# Binder substitutions against a maltokinase N-terminal cap domain-containing protein

The target is a maltokinase N-terminal cap domain-containing protein from Nocardiaceae.

Target sequence: MTTLWMIEDLEPWPDQPAPGQVCEPTTSWITPGASDCIRELARHVPARVEQITVDDRVELLAHLGHGFTTVLPPQLDTLGDVVLTGHLVWDRYLWTLYRIRPHGRARVAERHPVIQRTIRIPTADAGWYGVEYEGPRTVHRFGPIPDGYSVVAYALLVTLQ

Starting minibinder sequence: MKRPPLIIVVPDLPSDKREARRRFGGKLRAIVNIWYVRLADGARGVLELNVPKGRDPLEVAYEVLEKRPELEVLTIFVIDFDR

The predicted pose of the binder on its target:
Amino acid sequence: MTTLWMIEDLEPWPDQPAPGQVCEPTTSWITPGASDCIRELARHVPARVEQITVDDRVELLAHLGHGFTTVLPPQLDTLGDVVLTGHLVWDRYLWTLYRIRPHGRARVAERHPVIQRTIRIPTADAGWYGVEYEGPRTVHRFGPIPDGYSVVAYALLVTLQ
Amino acid sequence: MKRPPLIIVVPDLPSDKREARRRFGGKLRAIVNIWYVRLADGARGVLELNVPKGRDPLEVAYEVLEKRPELEVLTIFVIDFDR
Repeated sequence: MTTLWMIEDLEPWPDQPAPGQVCEPTTSWITPGASDCIRELARHVPARVEQITVDDRVELLAHLGHGFTTVLPPQLDTLGDVVLTGHLVWDRYLWTLYRIRPHGRARVAERHPVIQRTIRIPTADAGWYGVEYEGPRTVHRFGPIPDGYSVVAYALLVTLQ
Repeated sequence: MKRPPLIIVVPDLPSDKREARRRFGGKLRAIVNIWYVRLADGARGVLELNVPKGRDPLEVAYEVLEKRPELEVLTIFVIDFDR
């Protein structure tokens, strides 16, 4: 039984799987060295990493067991049987970065909002504004969302099926 | 600062940014997401800009960015509803 964290991105539209439901996400792997990793969610997961050549590009595919696969960033040069440290990201735009299509089934045990500091940015046109998302992402467990913060993702505790 | 690579995703995402569409209605031309890293410490962030009709989305983006020399832009992502 392999249980780990997956960050569900809100763009373009989250699937919002409820606890107990199975989803089939397309994912990549994020290590604690990445600035957008939620470090407190990182886990050590056994994997088999293979190199795949697609259209003159070399991409890395990790097998996490139960037929579940995820894409690694190309900067990792680890192949074969390894222990990955980090968490999954469910990325609906993964196809813009990678040719490989990872797959697998995961059952959701818990779903929590992820919040980030949000700053209103006036733009040149009067009455118009943007938003800046700044600083660390944190998992919000209970209570109201603090002033100046917004939900930017969901953290899913999942068991690979 | 050199101009970053531009990735433009033409929407077949009609529910995308529903709140921005509701707030600005038919006056909204585009949404621009600017992914950046802060030069001083490598911290990452995103600027999400709402572009009114009559404005060029990249022009609006660069007007904001010229006031932010501490940022290195990685990607500018444009969702242009008028394309």

Every structure and binding outcome described here is a computed prediction, and none has been measured.

Trial 1. The binder loop substitution R68E is predicted to impair binding severely. R68 forms a salt bridge with target E132, and the variant has no reliable placement on the target. Reversing the charge probably turns attraction into repulsion. The starting design remains the parent, the best design so far.

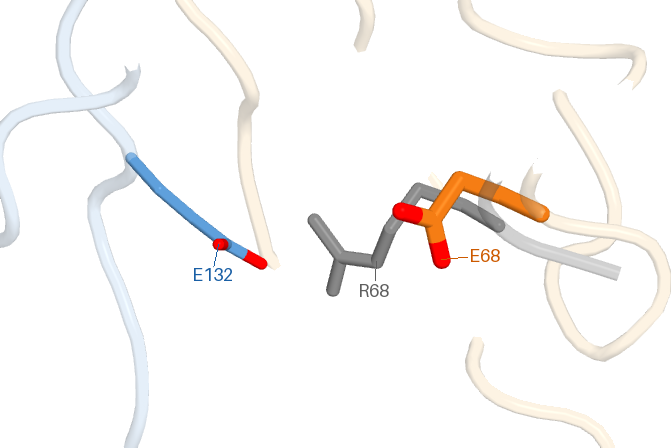
R68E beside target E132, with the old side chain gray, the new one orange and the target blue. Throughout, dashed lines are the polar contacts of just the one model drawn; some don't hold up in repeat predictions, and the text doesn't count them.

Trial 2. L28Y, in a binder loop, is expected to reduce affinity sharply. Leucine rests against target W128, whereas tyrosine yields no convincing complex. Its larger, more polar ring may fit poorly beside the tryptophan.

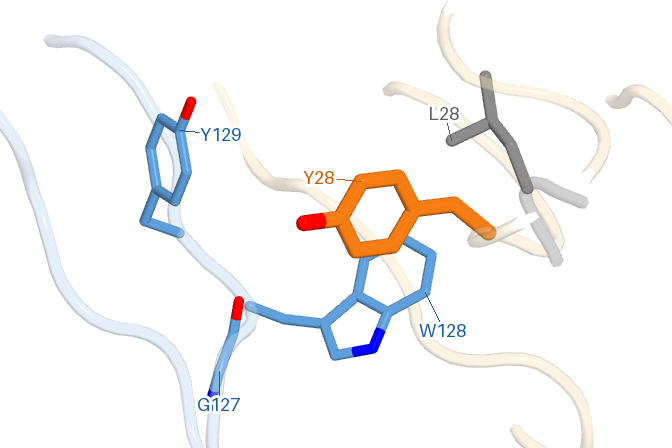
L28Y with target G127, W128 and Y129.

Trial 3. For the loop substitution R55Y, a large loss of affinity is predicted. Arginine lies against target D125 and pairs with its charge. Neutral tyrosine cannot make that salt bridge, which may explain why the binding mode becomes uncertain.

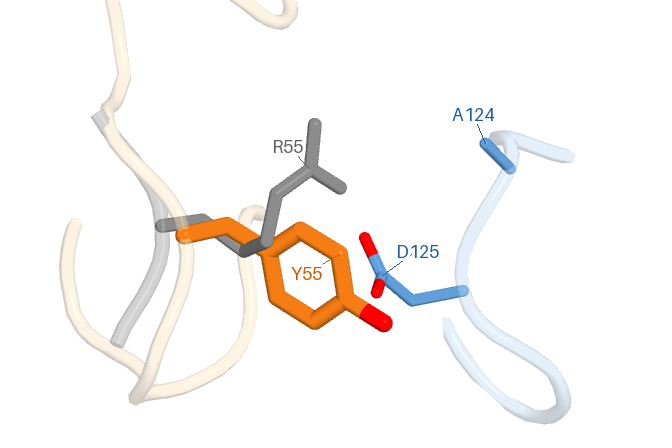
R55Y near target A124 and D125.

Trial 4. V51S, in binder strand 3, is predicted to impair binding greatly. Valine only grazes target W128, so direct contacts do not explain why the variant fails to dock convincingly. Serine may support the strand less well than the β-branched valine.

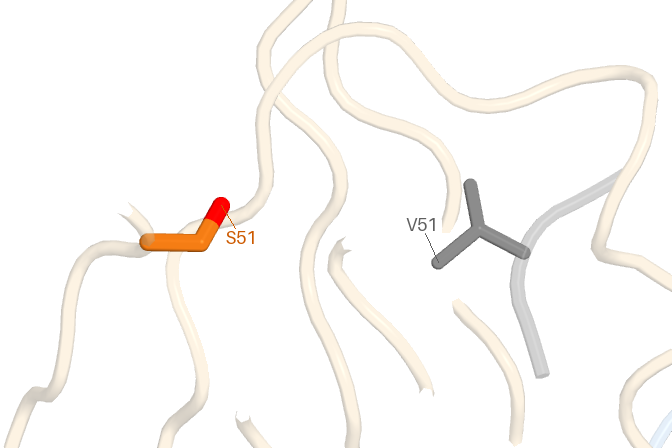
V51S, with no target residue close enough to draw.

Trial 5. Y36H, in strand 2, is expected to reduce affinity steeply. Tyrosine touches target E132 and hydrogen bonds to it. The shorter histidine may not reach this acid, though the variant's placement is too uncertain to tell.

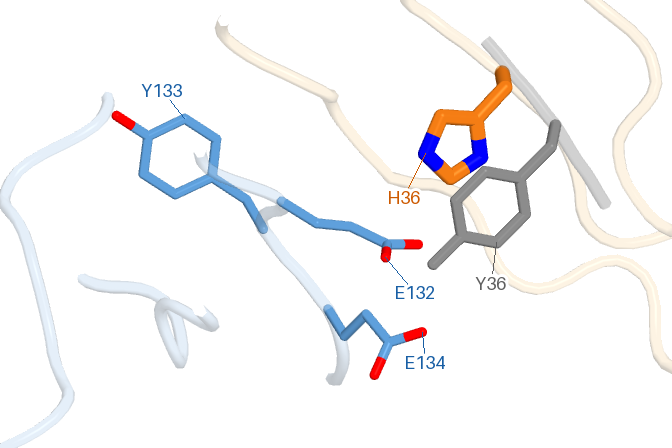
Y36H alongside target E132, Y133 and E134.

Trial 6. With E48Y in strand 3, predicted binding is badly impaired. E48 makes a backbone hydrogen bond with target V131 but sits near the like charge of target E11. Removing that repulsion might seem helpful, yet no dependable complex emerges, and the contacts do not say why. The parent is still the starting design.

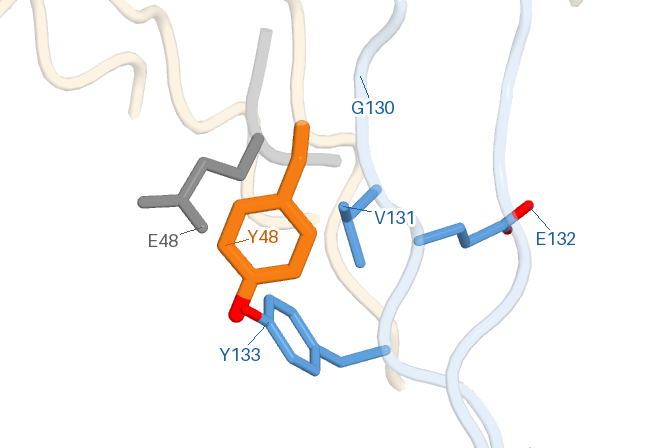
E48Y with target G130, V131, E132 and Y133.

Trial 7. V46R, also in strand 3, is expected to enhance affinity greatly. Arginine keeps valine's packing and backbone hydrogen bond with target Y133 and adds a salt bridge to target E11. Its long chain seems well suited to lie along the ring while reaching the acid. Elsewhere, binder N33 engages target E11 and binder F77 meets target Y93, while binder E48 loses its packing against Y133. This variant becomes the parent.

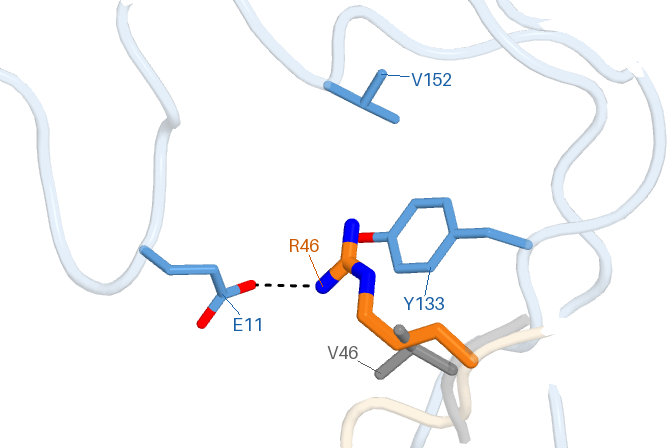
V46R among target E11, Y133 and V152.

Trial 8. The loop substitution K27R leaves predicted affinity about the same. Either long, basic side chain leans on target W128. Binder E48 regains contact with target Y133 and binder N33 releases target E11, with no net benefit, so the parent keeps lysine.

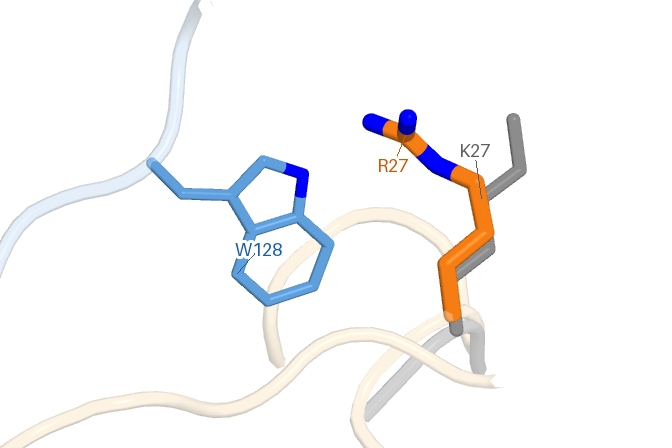
K27R next to target W128.

Trial 9. D12A, in a binder loop, is predicted to improve binding. Both residues merely brush target Y93, so the effect is probably indirect, perhaps letting neighbors settle closer once the charge is gone. The backbone of binder L13 gains a hydrogen bond to Y93, and binder V10 and A20 meet target T96 and W13, respectively. Binder F24 loses target Y129, and binder N33 loses target E11. The new parent carries V46R and D12A.

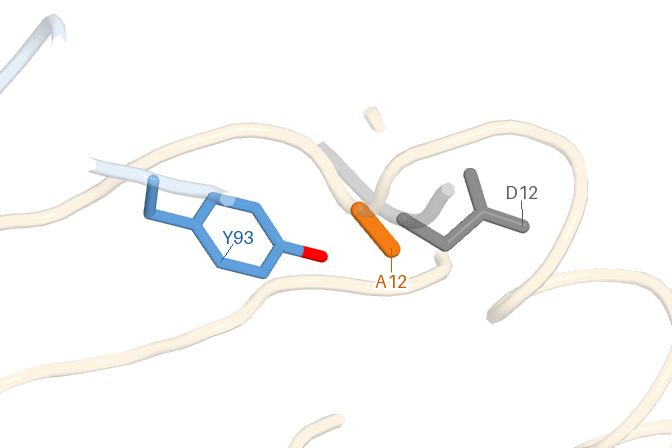
D12A beside target Y93.

Trial 10. G45Y, in strand 3, is expected to reduce affinity. Glycine scarcely reaches target Y133, and tyrosine only skims target Y133, E134 and G135. Binder R38 gains a salt bridge to target E132 and binder L47 meets target I121, but binder E48 stops packing against Y133. The added bulk may shift the strand unfavorably. Glycine stays.

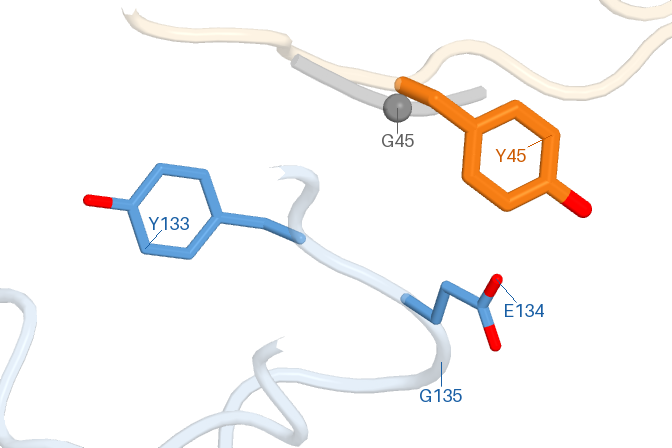
G45Y with target Y133, E134 and G135.

Trial 11. Little change in affinity is predicted for D16S, in helix 1. Aspartate touches target P12 and W13, forms a salt bridge with target R92 and hydrogen bonds to target Y93. Serine keeps the W13 contact and bonds to the backbone of target E11. Other rearrangements, including a hydrogen bond from the backbone of binder P11 to Y93, may compensate. The parent is unchanged.

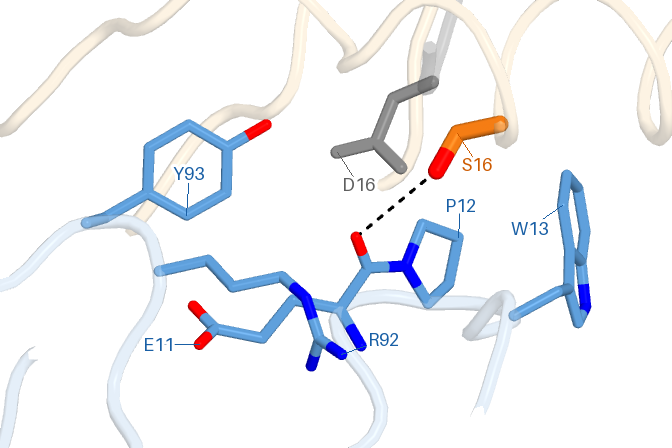
D16S among target E11, P12, W13, R92 and Y93.

Trial 12. W35R, in strand 2, is expected to be neutral for affinity. Tryptophan's packing against target E11 gives way to a salt bridge with the same residue, apparently an even trade. The substitution is not carried forward.

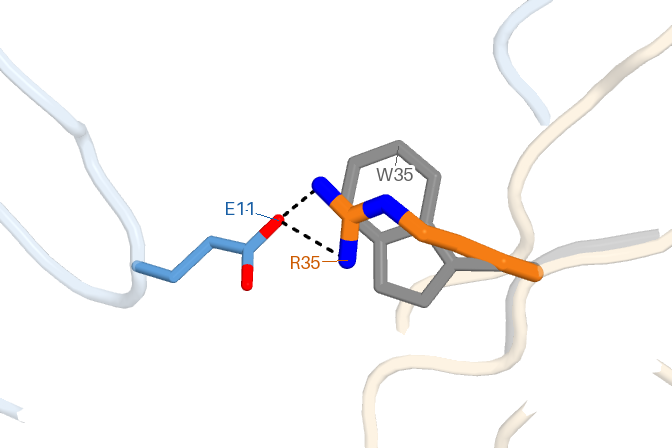
W35R near target E11.

Trial 13. Predicted binding holds steady with the loop substitution R55K. Lysine reproduces both the packing and the salt bridge with target D125. Together with R55Y, this suggests that a flexible, positive side chain is what matters here. The parent retains arginine.

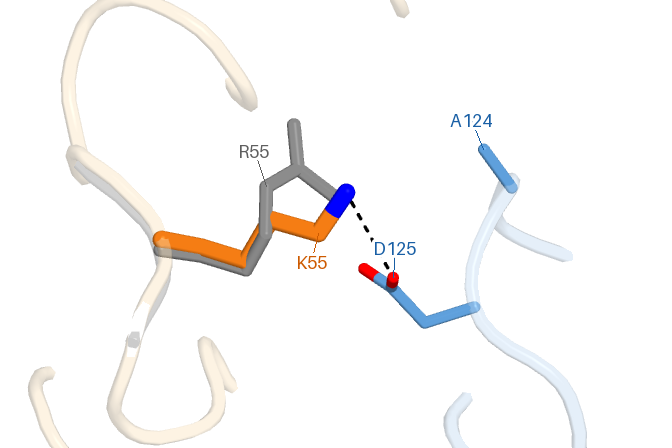
R55K alongside target A124 and D125.

Trial 14. E48W, in strand 3, makes little difference to expected affinity. Tryptophan preserves the backbone bond to target V131 and the packing against V131 and Y133, loses glutamate's hydrogen bond to Y133, and reaches target L10 and P12. Bulk alone therefore seems a poor explanation for E48Y, although that trial uses a different parent. Glutamate stays.

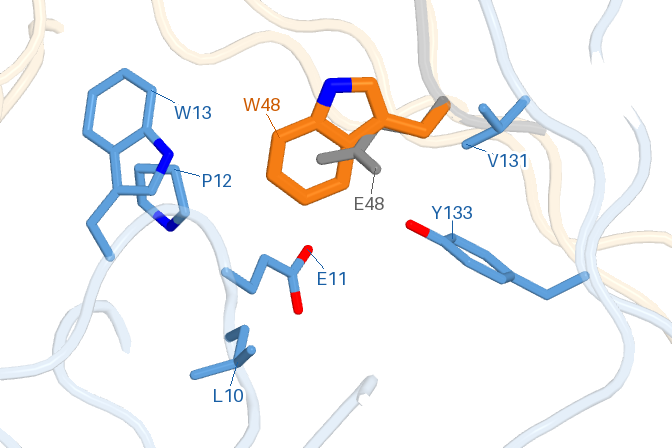
E48W with target L10, P12, V131 and Y133.

Trial 15. V10K, in strand 1, is predicted neither to improve nor to impair binding. Valine contacts target Y93, W95 and T96. Lysine gives up W95, which binder P11 picks up, possibly offsetting this and the contacts lost by binder I8, I31 and W35. The parent stands.

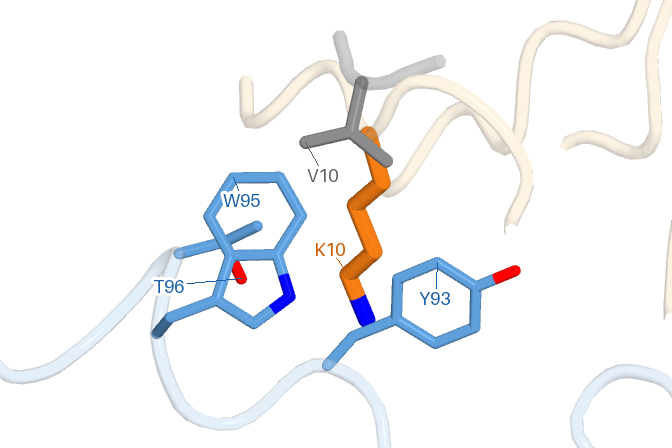
V10K beside target Y93, W95 and T96.

Trial 16. With P52L in strand 3, expected affinity is essentially unchanged. Proline sits against target D125 and W128. Leucine, which has the backbone NH that proline lacks, instead touches target G127 and forms a backbone hydrogen bond with it. Binder N50 likewise pairs with target Y129. Binder F24, K27 and L28 leave W128 as binder L49 meets it, so better backbone pairing may be offset by lost packing. Proline is retained.

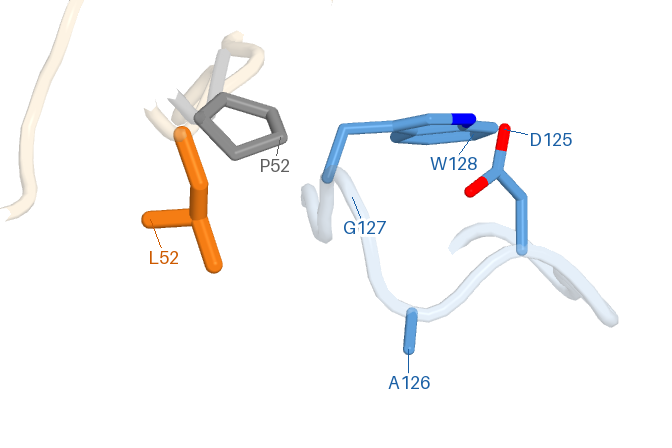
P52L near target D125, A126, G127 and W128.

Trial 17. Y36R, in strand 2, is predicted to bind about as well as the parent. Tyrosine's packing and hydrogen bond with target E132 become salt bridges to target E132 and E134. Given Y36H on the earlier parent, this position appears to need a hydrogen bond donor with enough reach. The parent keeps tyrosine.

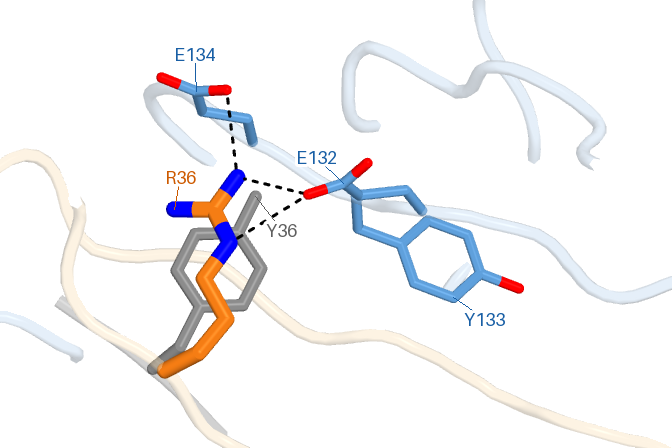
Y36R with target E132, Y133 and E134.

Trial 18. The loop substitution F81V has no appreciable effect on predicted binding. Phenylalanine touches target W13, while valine makes no consistent target contact. The ring may be dispensable because binder helix 1 also covers W13. The substitution is not adopted.

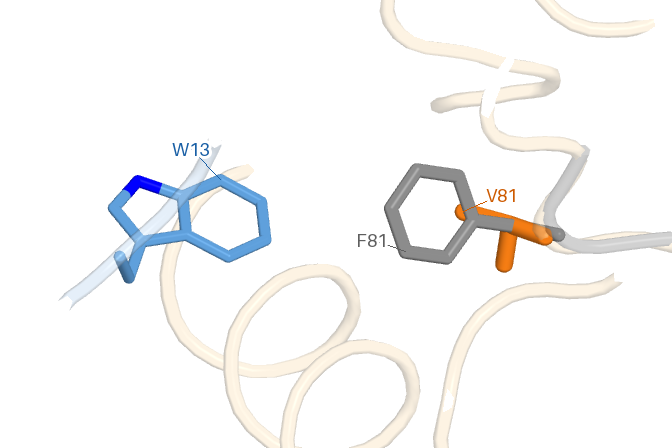
F81V next to target W13.

The best design overall is that of trial 9, which carries V46R and D12A and is predicted to bind far better than the start.

Final sequence: MKRPPLIIVVPALPSDKREARRRFGGKLRAIVNIWYVRLADGARGRLELNVPKGRDPLEVAYEVLEKRPELEVLTIFVIDFDR

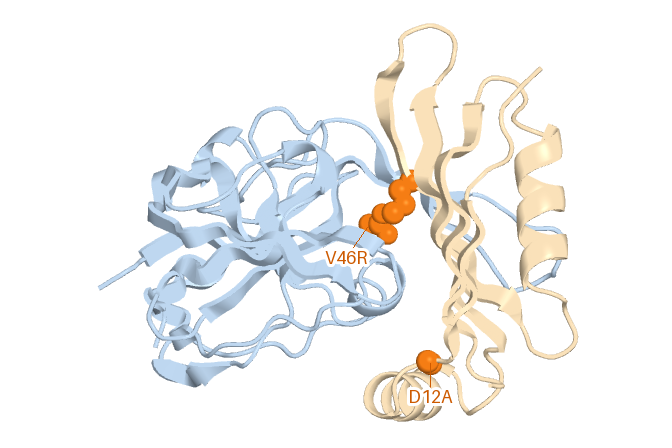
The final complex, with the target pale blue, the binder pale orange and the substituted side chains A12 and R46 as orange spheres.

The predictions favor a binder whose strand 3 pairs with the backbone of target V131 and Y133, surrounded by side chains that complement the target's acids. Binder R46 reaches target E11, binder R68 pairs with target E132, and either arginine or lysine at binder position 55 serves target D125. Binder position 36 accepts tyrosine or arginine facing E132.

The modelled interface also covers the target's aromatic residues: binder L28 and its neighbors lie against W128, helix 1 against W13, and binder V10, L13 and F77 against Y93. Alanine is preferred to aspartate at binder position 12. Binder positions 10, 16, 27, 35, 52 and 81 tolerate the substitutions tried, without predicted gain.

On the binder, the predictions disfavor an acid at 68, histidine at 36, serine at 51 and tyrosine at 28, 45 or 55. Position 48 calls for caution, since tyrosine is strongly disfavored in the starting design while tryptophan is tolerated alongside R46 and A12.